How can a small helical protein hold on to a surface that mixes oily side chains, charged groups and exposed backbone? Nonpolar groups favor burial, while polar groups need new partners for the water they lose. This site on the DUF493 domain-containing protein of Aliarcobacter thereius presents all three.

The target sequence is: MIDLNQHKLELEYPCSWEYKLVVLENCNVKQIVKQIILEREHNIKESRTSSKGKFKSYTLKMLVHSDDDRTEIFKILGEHKEIKMVL

The starting minibinder, 71 residues long, is: QNRKREAKFLRERGFEYLSKMQPAINRFKISDSIVKKFNEVAKAFKDGNGDDEGFVSVRDEIIEAIMNQDD

Predicted structure:
Amino acid sequence: MIDLNQHKLELEYPCSWEYKLVVLENCNVKQIVKQIILEREHNIKESRTSSKGKFKSYTLKMLVHSDDDRTEIFKILGEHKEIKMVL
Amino acid sequence: QNRKREAKFLRERGFEYLSKMQPAINRFKISDSIVKKFNEVAKAFKDGNGDDEGFVSVRDEIIEAIMNQDD
């Protein structure tokens, strides 16, 4: 196991960030994202559909304003019941 | 120009993405062959030798593996 926590990311804010979302294929990802980030400007692109067709992955690109902003959005996305995984 | 900017963006931030993949690997019981690839890519990034092609390849394999599992 490689320890990845020793290198802290030092970003200059505001900056663009991308989240990878895995959701059920019939999920309304645009509505879910709107519930979390409200009126914030963003772009959502579908990336992949699973070979079994049950899930899809999306890339959410948006402007983030601080480490706290970036990590809070990550946390809320990961806690949403319709989001299987966020990266 | 845009392709090169995207590659630089991923190299600078790939380390953070790799750090988030480790918990996902543990949660979803990703296969040993993919874990080996992940460890090789993560080591390369830690050593300053990471590249976009290796990062994208392992990220996509992990995402695909997770998407093919029920839970």

Each step makes one or more replacements in the parent sequence, the best binder so far. All structures and effects come from comparing computed models of the interface, and none is measured.

## Step 1: positions 16 and 63

What follows from changing glutamate 16 to lysine and isoleucine 63 to valine? Predicted affinity holds about level, and the parent stays. Lys16 trades a salt bridge with target Arg70 for like-charge proximity, but hydrogen-bonds to the backbone of target Leu9. The smaller Val63 keeps target Lys20 and loses Leu87. Gains and losses may cancel.

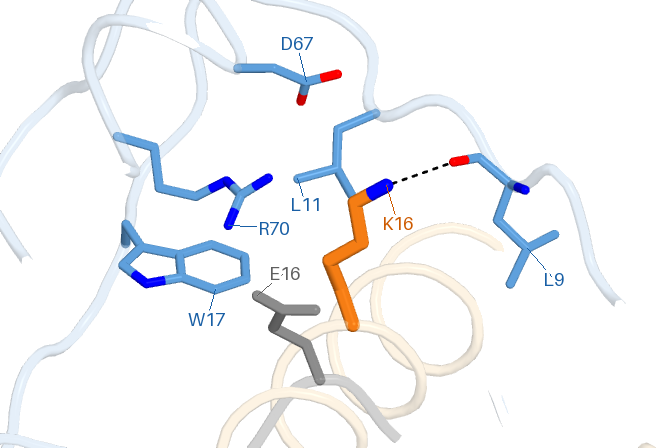
Glutamate 16 (gray) to lysine (orange), with target Leu9, Leu11, Trp17 and Arg70 in blue. Here and below, any dashes link polar atoms that lie close in one sampled model; the text counts only contacts that most of the models share.

## Step 2: positions 24 and 63

What about alanine 24 to glutamine with isoleucine 63 to aspartate? Predicted affinity decreases sharply, and both are discarded. The variant cannot be placed reliably. Aspartate may be costly where isoleucine meets target Leu87, or glutamine may crowd the space beside target Met85.

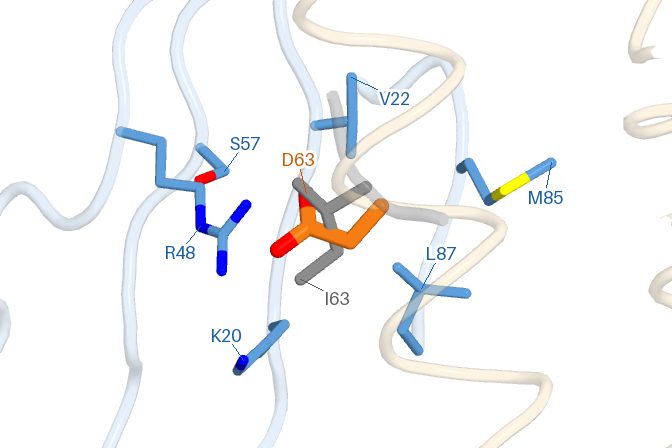
Isoleucine 63 to aspartate, with target Lys20, Val22, Met85 and Leu87.

## Step 3: position 20

How does changing the binder's lysine 20 to histidine fare? It outperforms the parent in silico and is carried forward. Both side chains lie against target Phe74, while binder Ile66 gains target Val22 and Leu87. A mostly neutral ring plausibly suits the neighborhood of target Arg70 better than a positive charge does.

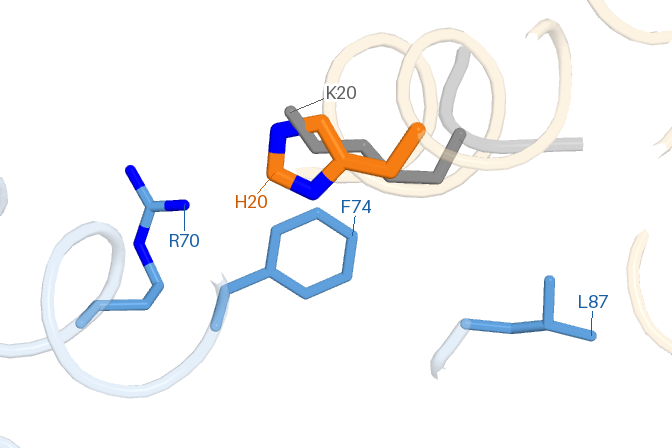
Lysine 20 to histidine, with target Arg70, Phe74 and Leu87.

## Step 4: positions 12, 16 and 17

What comes of glutamate 12 to phenylalanine, glutamate 16 to tyrosine and tyrosine 17 to tryptophan? Predicted affinity is essentially unchanged, so none is kept. The binder shifts, with Phe12 reaching target Leu9, Leu11 and Trp17 and the other new rings meeting target Leu87. This burial may only repay the lost salt bridge to target Arg70 and hydrogen bond to target Glu18's backbone.

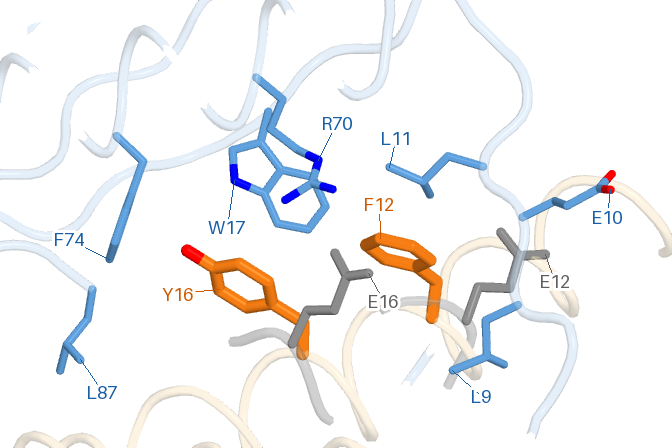
Glutamate 12 to phenylalanine and glutamate 16 to tyrosine, with target Leu9, Leu11, Trp17, Arg70 and Leu87.

## Step 5: position 23

Does proline 23 to valine make a difference? The variant roughly ties in silico, and proline stays. Proline only grazes target Met85 and valine finds no lasting partner, suggesting that little depends on this side chain.

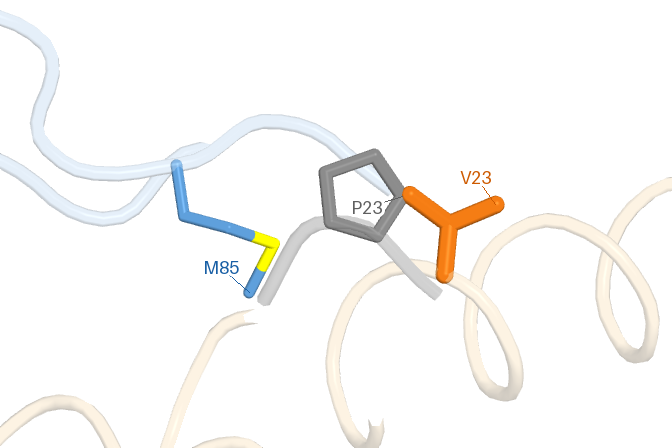
Proline 23 to valine, with target Met85.

## Step 6: positions 9 and 68

What happens with phenylalanine 9 to leucine and asparagine 68 to alanine? Predicted affinity increases, and both enter the parent sequence. The ring's contacts with target Cys15, Ser16 and Trp17 disappear, as does asparagine's hydrogen bond to target Ser51. Binder Arg13 regains a hydrogen bond to target Ser16's backbone, but the contacts do not fully explain the gain.

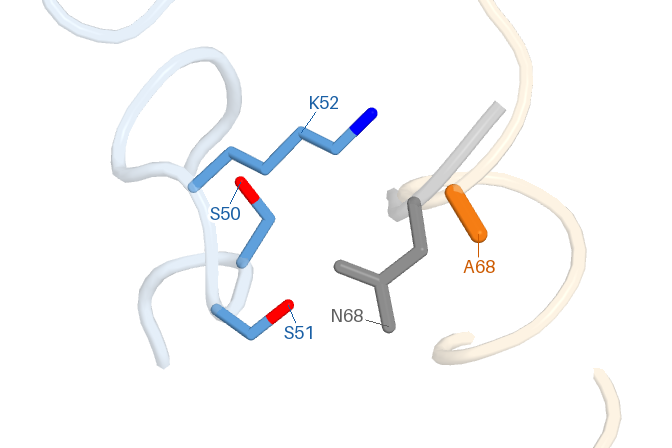
Asparagine 68 to alanine, with target Ser50, Ser51 and Lys52.

## Step 7: positions 13 and 69

And arginine 13 to phenylalanine with glutamine 69 to asparagine? This pair underperforms badly in silico and is dropped. Phe13 still touches target Trp17 but loses Leu11, Cys15 and the hydrogen bond to Ser16. Binder residue 69 loses its backbone hydrogen bond to target Lys84. Either replacement could be responsible.

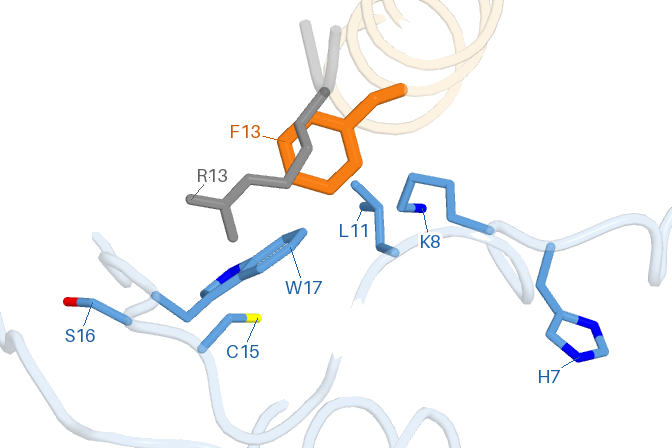
Arginine 13 to phenylalanine, with target Leu11, Cys15, Ser16 and Trp17.

## Step 8: positions 20 and 64

What results from histidine 20 to lysine and glutamate 64 to glutamine? Predicted affinity decreases, so the parent stands. In this parent, His20 touches target Trp17 and Phe74 and hydrogen-bonds to Arg70; lysine keeps only Phe74, and the binder shifts. Gln64 loses the salt bridge to target Arg48. Step 3 suggests that removing histidine contributes.

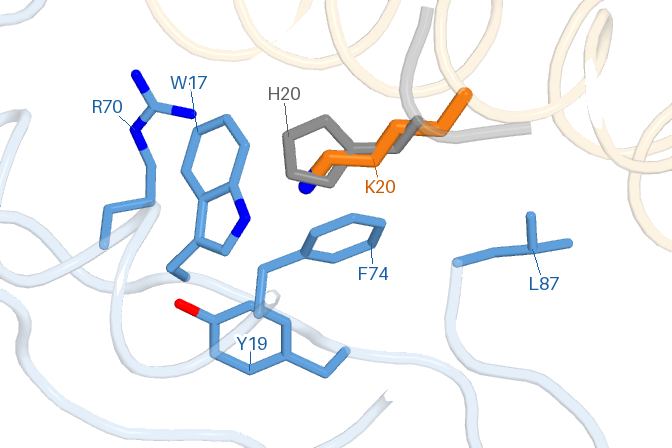
Histidine 20 to lysine, with target Trp17, Arg70 and Phe74.

## Step 9: positions 28 and 64

How do phenylalanine 28 to methionine and glutamate 64 to arginine fare? A large decrease in predicted affinity rules them out. Met28 keeps target Met85 but loses Lys84, whose hydrogen bonds with binder Arg27 and Ile66 also vanish. Arg64 turns attraction to target Arg48 into likely repulsion. Both changes may hurt.

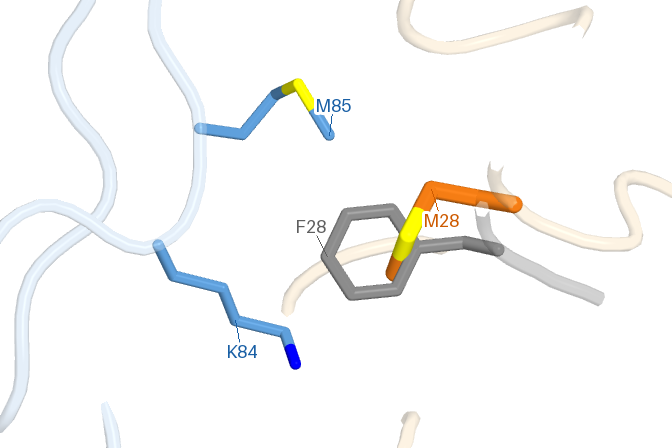
Phenylalanine 28 to methionine, with target Lys84 and Met85.

## Step 10: positions 13 and 15

What of arginine 13 to asparagine with phenylalanine 15 to leucine? The variant outperforms in silico and becomes the parent sequence. Of arginine's partners, Asn13 retains only target Leu11, and neither residue at position 15 engages the target consistently. The contacts leave this gain unexplained.

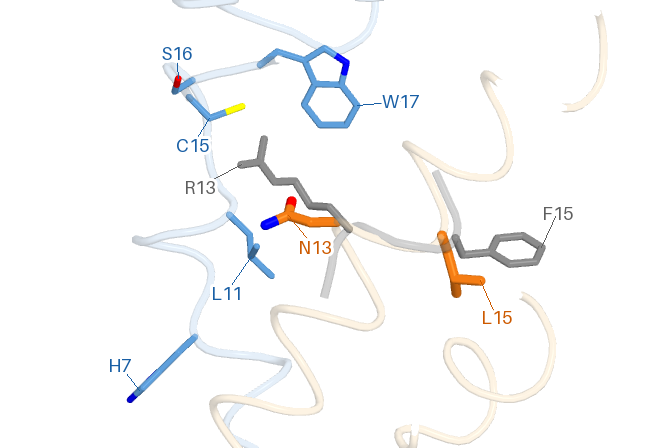
Arginine 13 to asparagine and phenylalanine 15 to leucine, with target His7, Leu11, Ser16 and Trp17.

## Step 11: positions 19, 38 and 64

What do serine 19 to isoleucine, phenylalanine 38 to tryptophan and glutamate 64 to glutamine do together? Predicted affinity increases, and all three are kept. Two previously idle positions engage: Ile19 meets target Leu4, and Trp38 covers target Met1, Ile2 and Leu4. Burying this oily N-terminal stretch probably outweighs the lost salt bridge to target Arg48, though no replacement is tested alone.

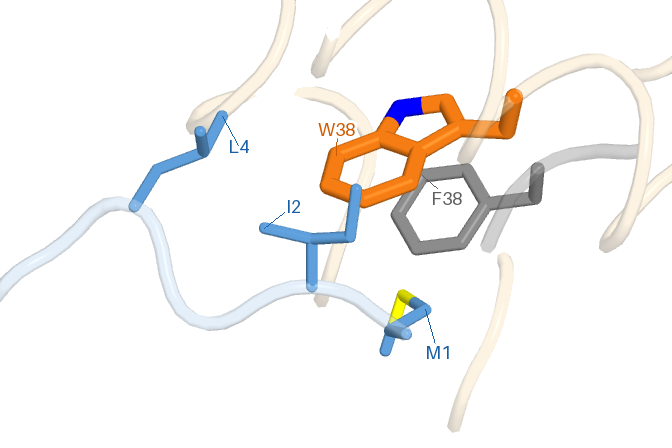
Phenylalanine 38 to tryptophan, with target Met1, Ile2 and Leu4.

## Step 12: position 40

Does the charge reversal of glutamate 40 to lysine matter? Predicted affinity hardly moves, and glutamate stays. Neither side chain makes lasting contact with the target, which probably explains the indifference.

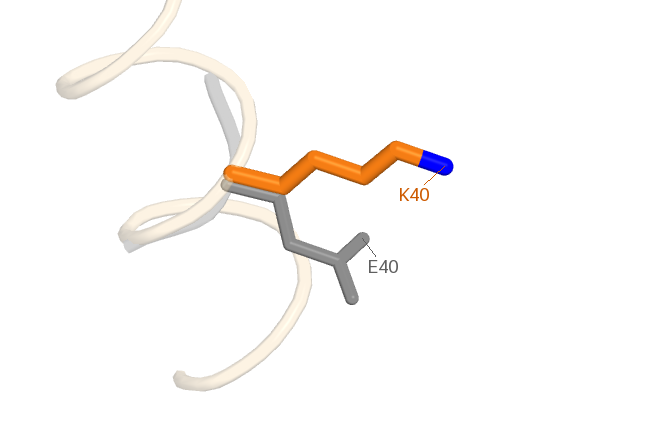
Glutamate 40 to lysine, with no target residue near enough to draw.

## Step 13: positions 5, 25 and 71

What follows arginine 5 to threonine, isoleucine 25 to arginine and aspartate 71 to asparagine? The variant underperforms severely in silico and is set aside. Its placement is too uncertain to reveal contacts. In the parent, Arg5 forms a salt bridge with target Glu18, Ile25 rests against target Met1, and Asp71 just brushes target Lys84. Disturbing any of these could contribute.

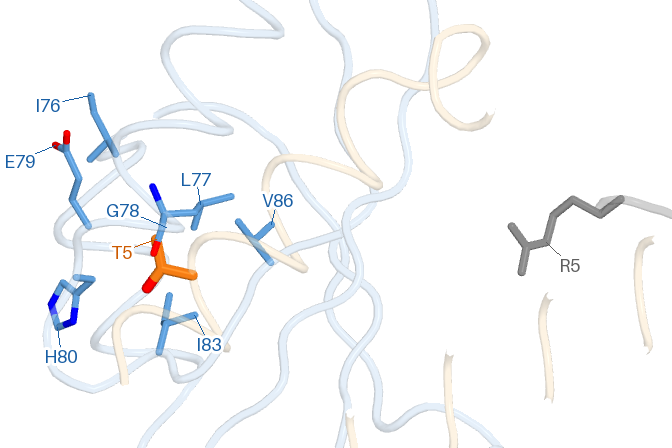
Arginine 5 to threonine, with the variant laid onto the parent's pose and target Ile76 to His80, Ile83 and Val86 drawn.

## Step 14: positions 39 and 42

What about asparagine 39 to glutamine and alanine 42 to serine? Predicted affinity decreases, and neither is retained. Asn39 hydrogen-bonds to the backbone of target Ile2, whereas the longer glutamine merely skims target Met1. Ser42 touches target Ile2 instead of Leu4. The fit around the target's N-terminus seems to loosen.

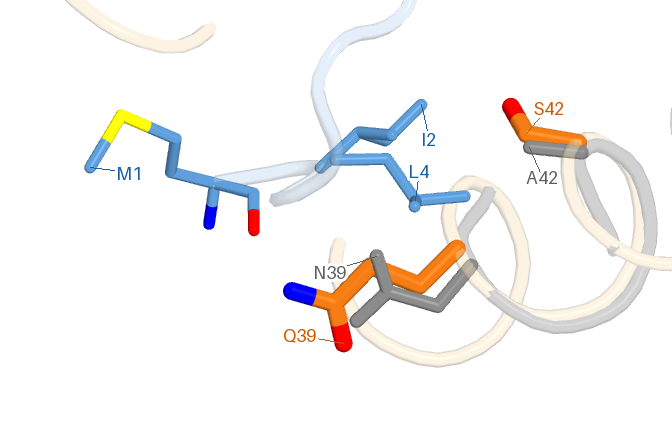
Asparagine 39 to glutamine and alanine 42 to serine, with target Met1, Ile2 and Leu4.

## Step 15: position 5

How does arginine 5 to glutamate fare? It about matches the parent in silico and is not adopted. The salt bridge to target Glu18 goes, but so does a like-charge encounter with target Lys61, perhaps in compensation. This tolerance hints that losing Arg5 is not the main problem in step 13.

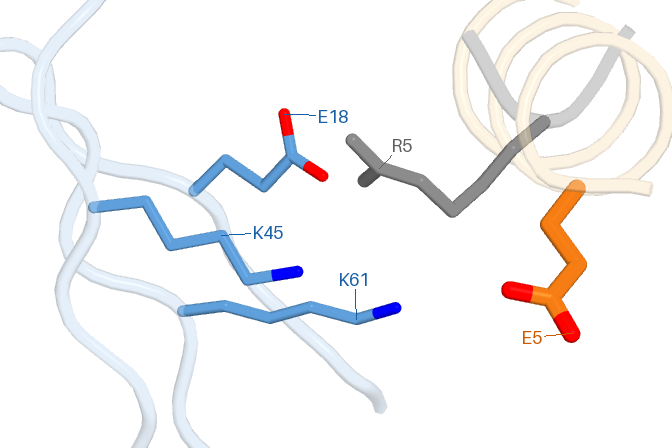
Arginine 5 to glutamate, with target Glu18, Lys45 and Lys61.

## Step 16: positions 17 and 42

What comes of tyrosine 17 to methionine with alanine 42 to serine? Predicted affinity stays about the same, and the parent remains. Met17 lies along target Glu18 and Lys20 without tyrosine's hydrogen bond to the backbone, and Ser42 scarcely reaches target Leu4. Serine's tolerance here points tentatively to glutamine as the liability in step 14.

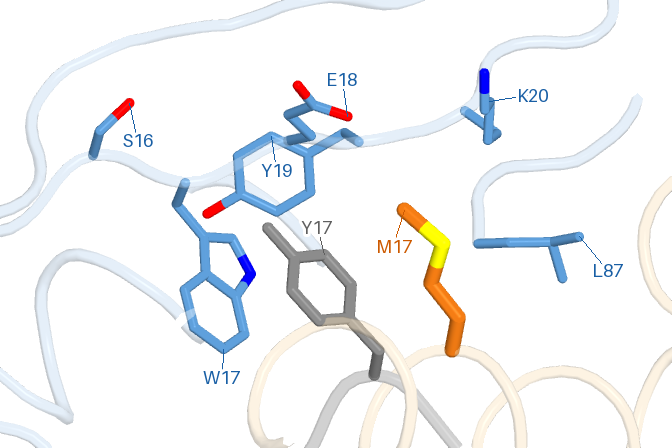
Tyrosine 17 to methionine, with target Trp17, Glu18 and Lys20.

## Step 17: position 16

What does glutamate 16 to serine do? Predicted affinity decreases steeply, so glutamate stays. Serine still touches target Leu11 and Trp17 but loses Arg70, as does binder His20. Lysine and tyrosine also lack the salt bridge, yet are tolerated alongside other replacements in earlier parents, so side-chain reach may matter as well as charge.

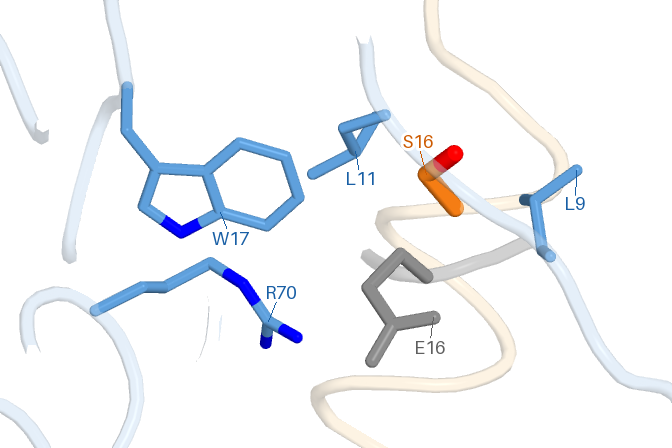
Glutamate 16 to serine, with target Leu9, Leu11, Trp17 and Arg70.

## What the target wants

The best design comes from step 11 and includes the replacements of steps 3, 6 and 10. It far outperforms the start in silico, with a confidently modelled interface.

Its sequence is: QNRKREAKLLRENGLEYLIHMQPAINRFKISDSIVKKWNEVAKAFKDGNGDDEGFVSVRDEIIQAIMAQDD

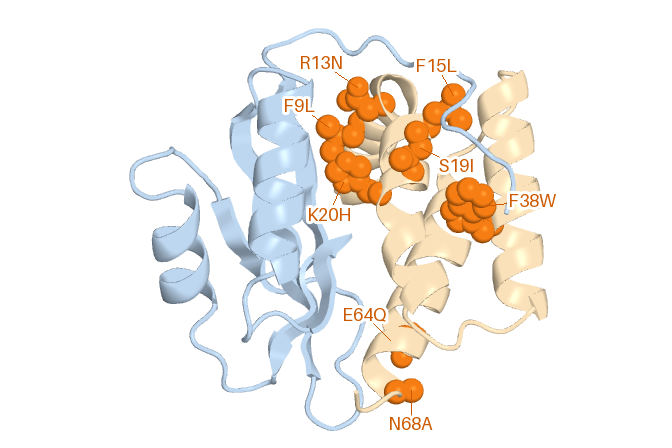
The final complex, with the target pale blue, the binder pale orange and side chains that differ from the start as orange spheres.

The predictions favor a binder that covers three patches. Around target Trp17, Arg70 and Phe74, they prefer histidine to lysine at binder position 20 and glutamate to serine at 16, the two preferences shown by single replacements. At target Met1, Ile2 and Leu4, they favor nonpolar cover from Ile19, Ile25 and Trp38, with Asn39 bonding to the backbone. Along target Lys84, Met85 and Leu87, they favor hydrophobic side chains at 28, 63 and 66, a small one at 24, and intact hydrogen bonds to Lys84.

The likely things to avoid, inferred from combined replacements, are charge at binder positions 25 and 63, arginine at 64 facing target Arg48, and phenylalanine at 13. Added contacts alone are a poor guide, since extra aromatic rings can leave predicted affinity level while designs with smaller residues at 9, 13, 15 and 68 come out ahead.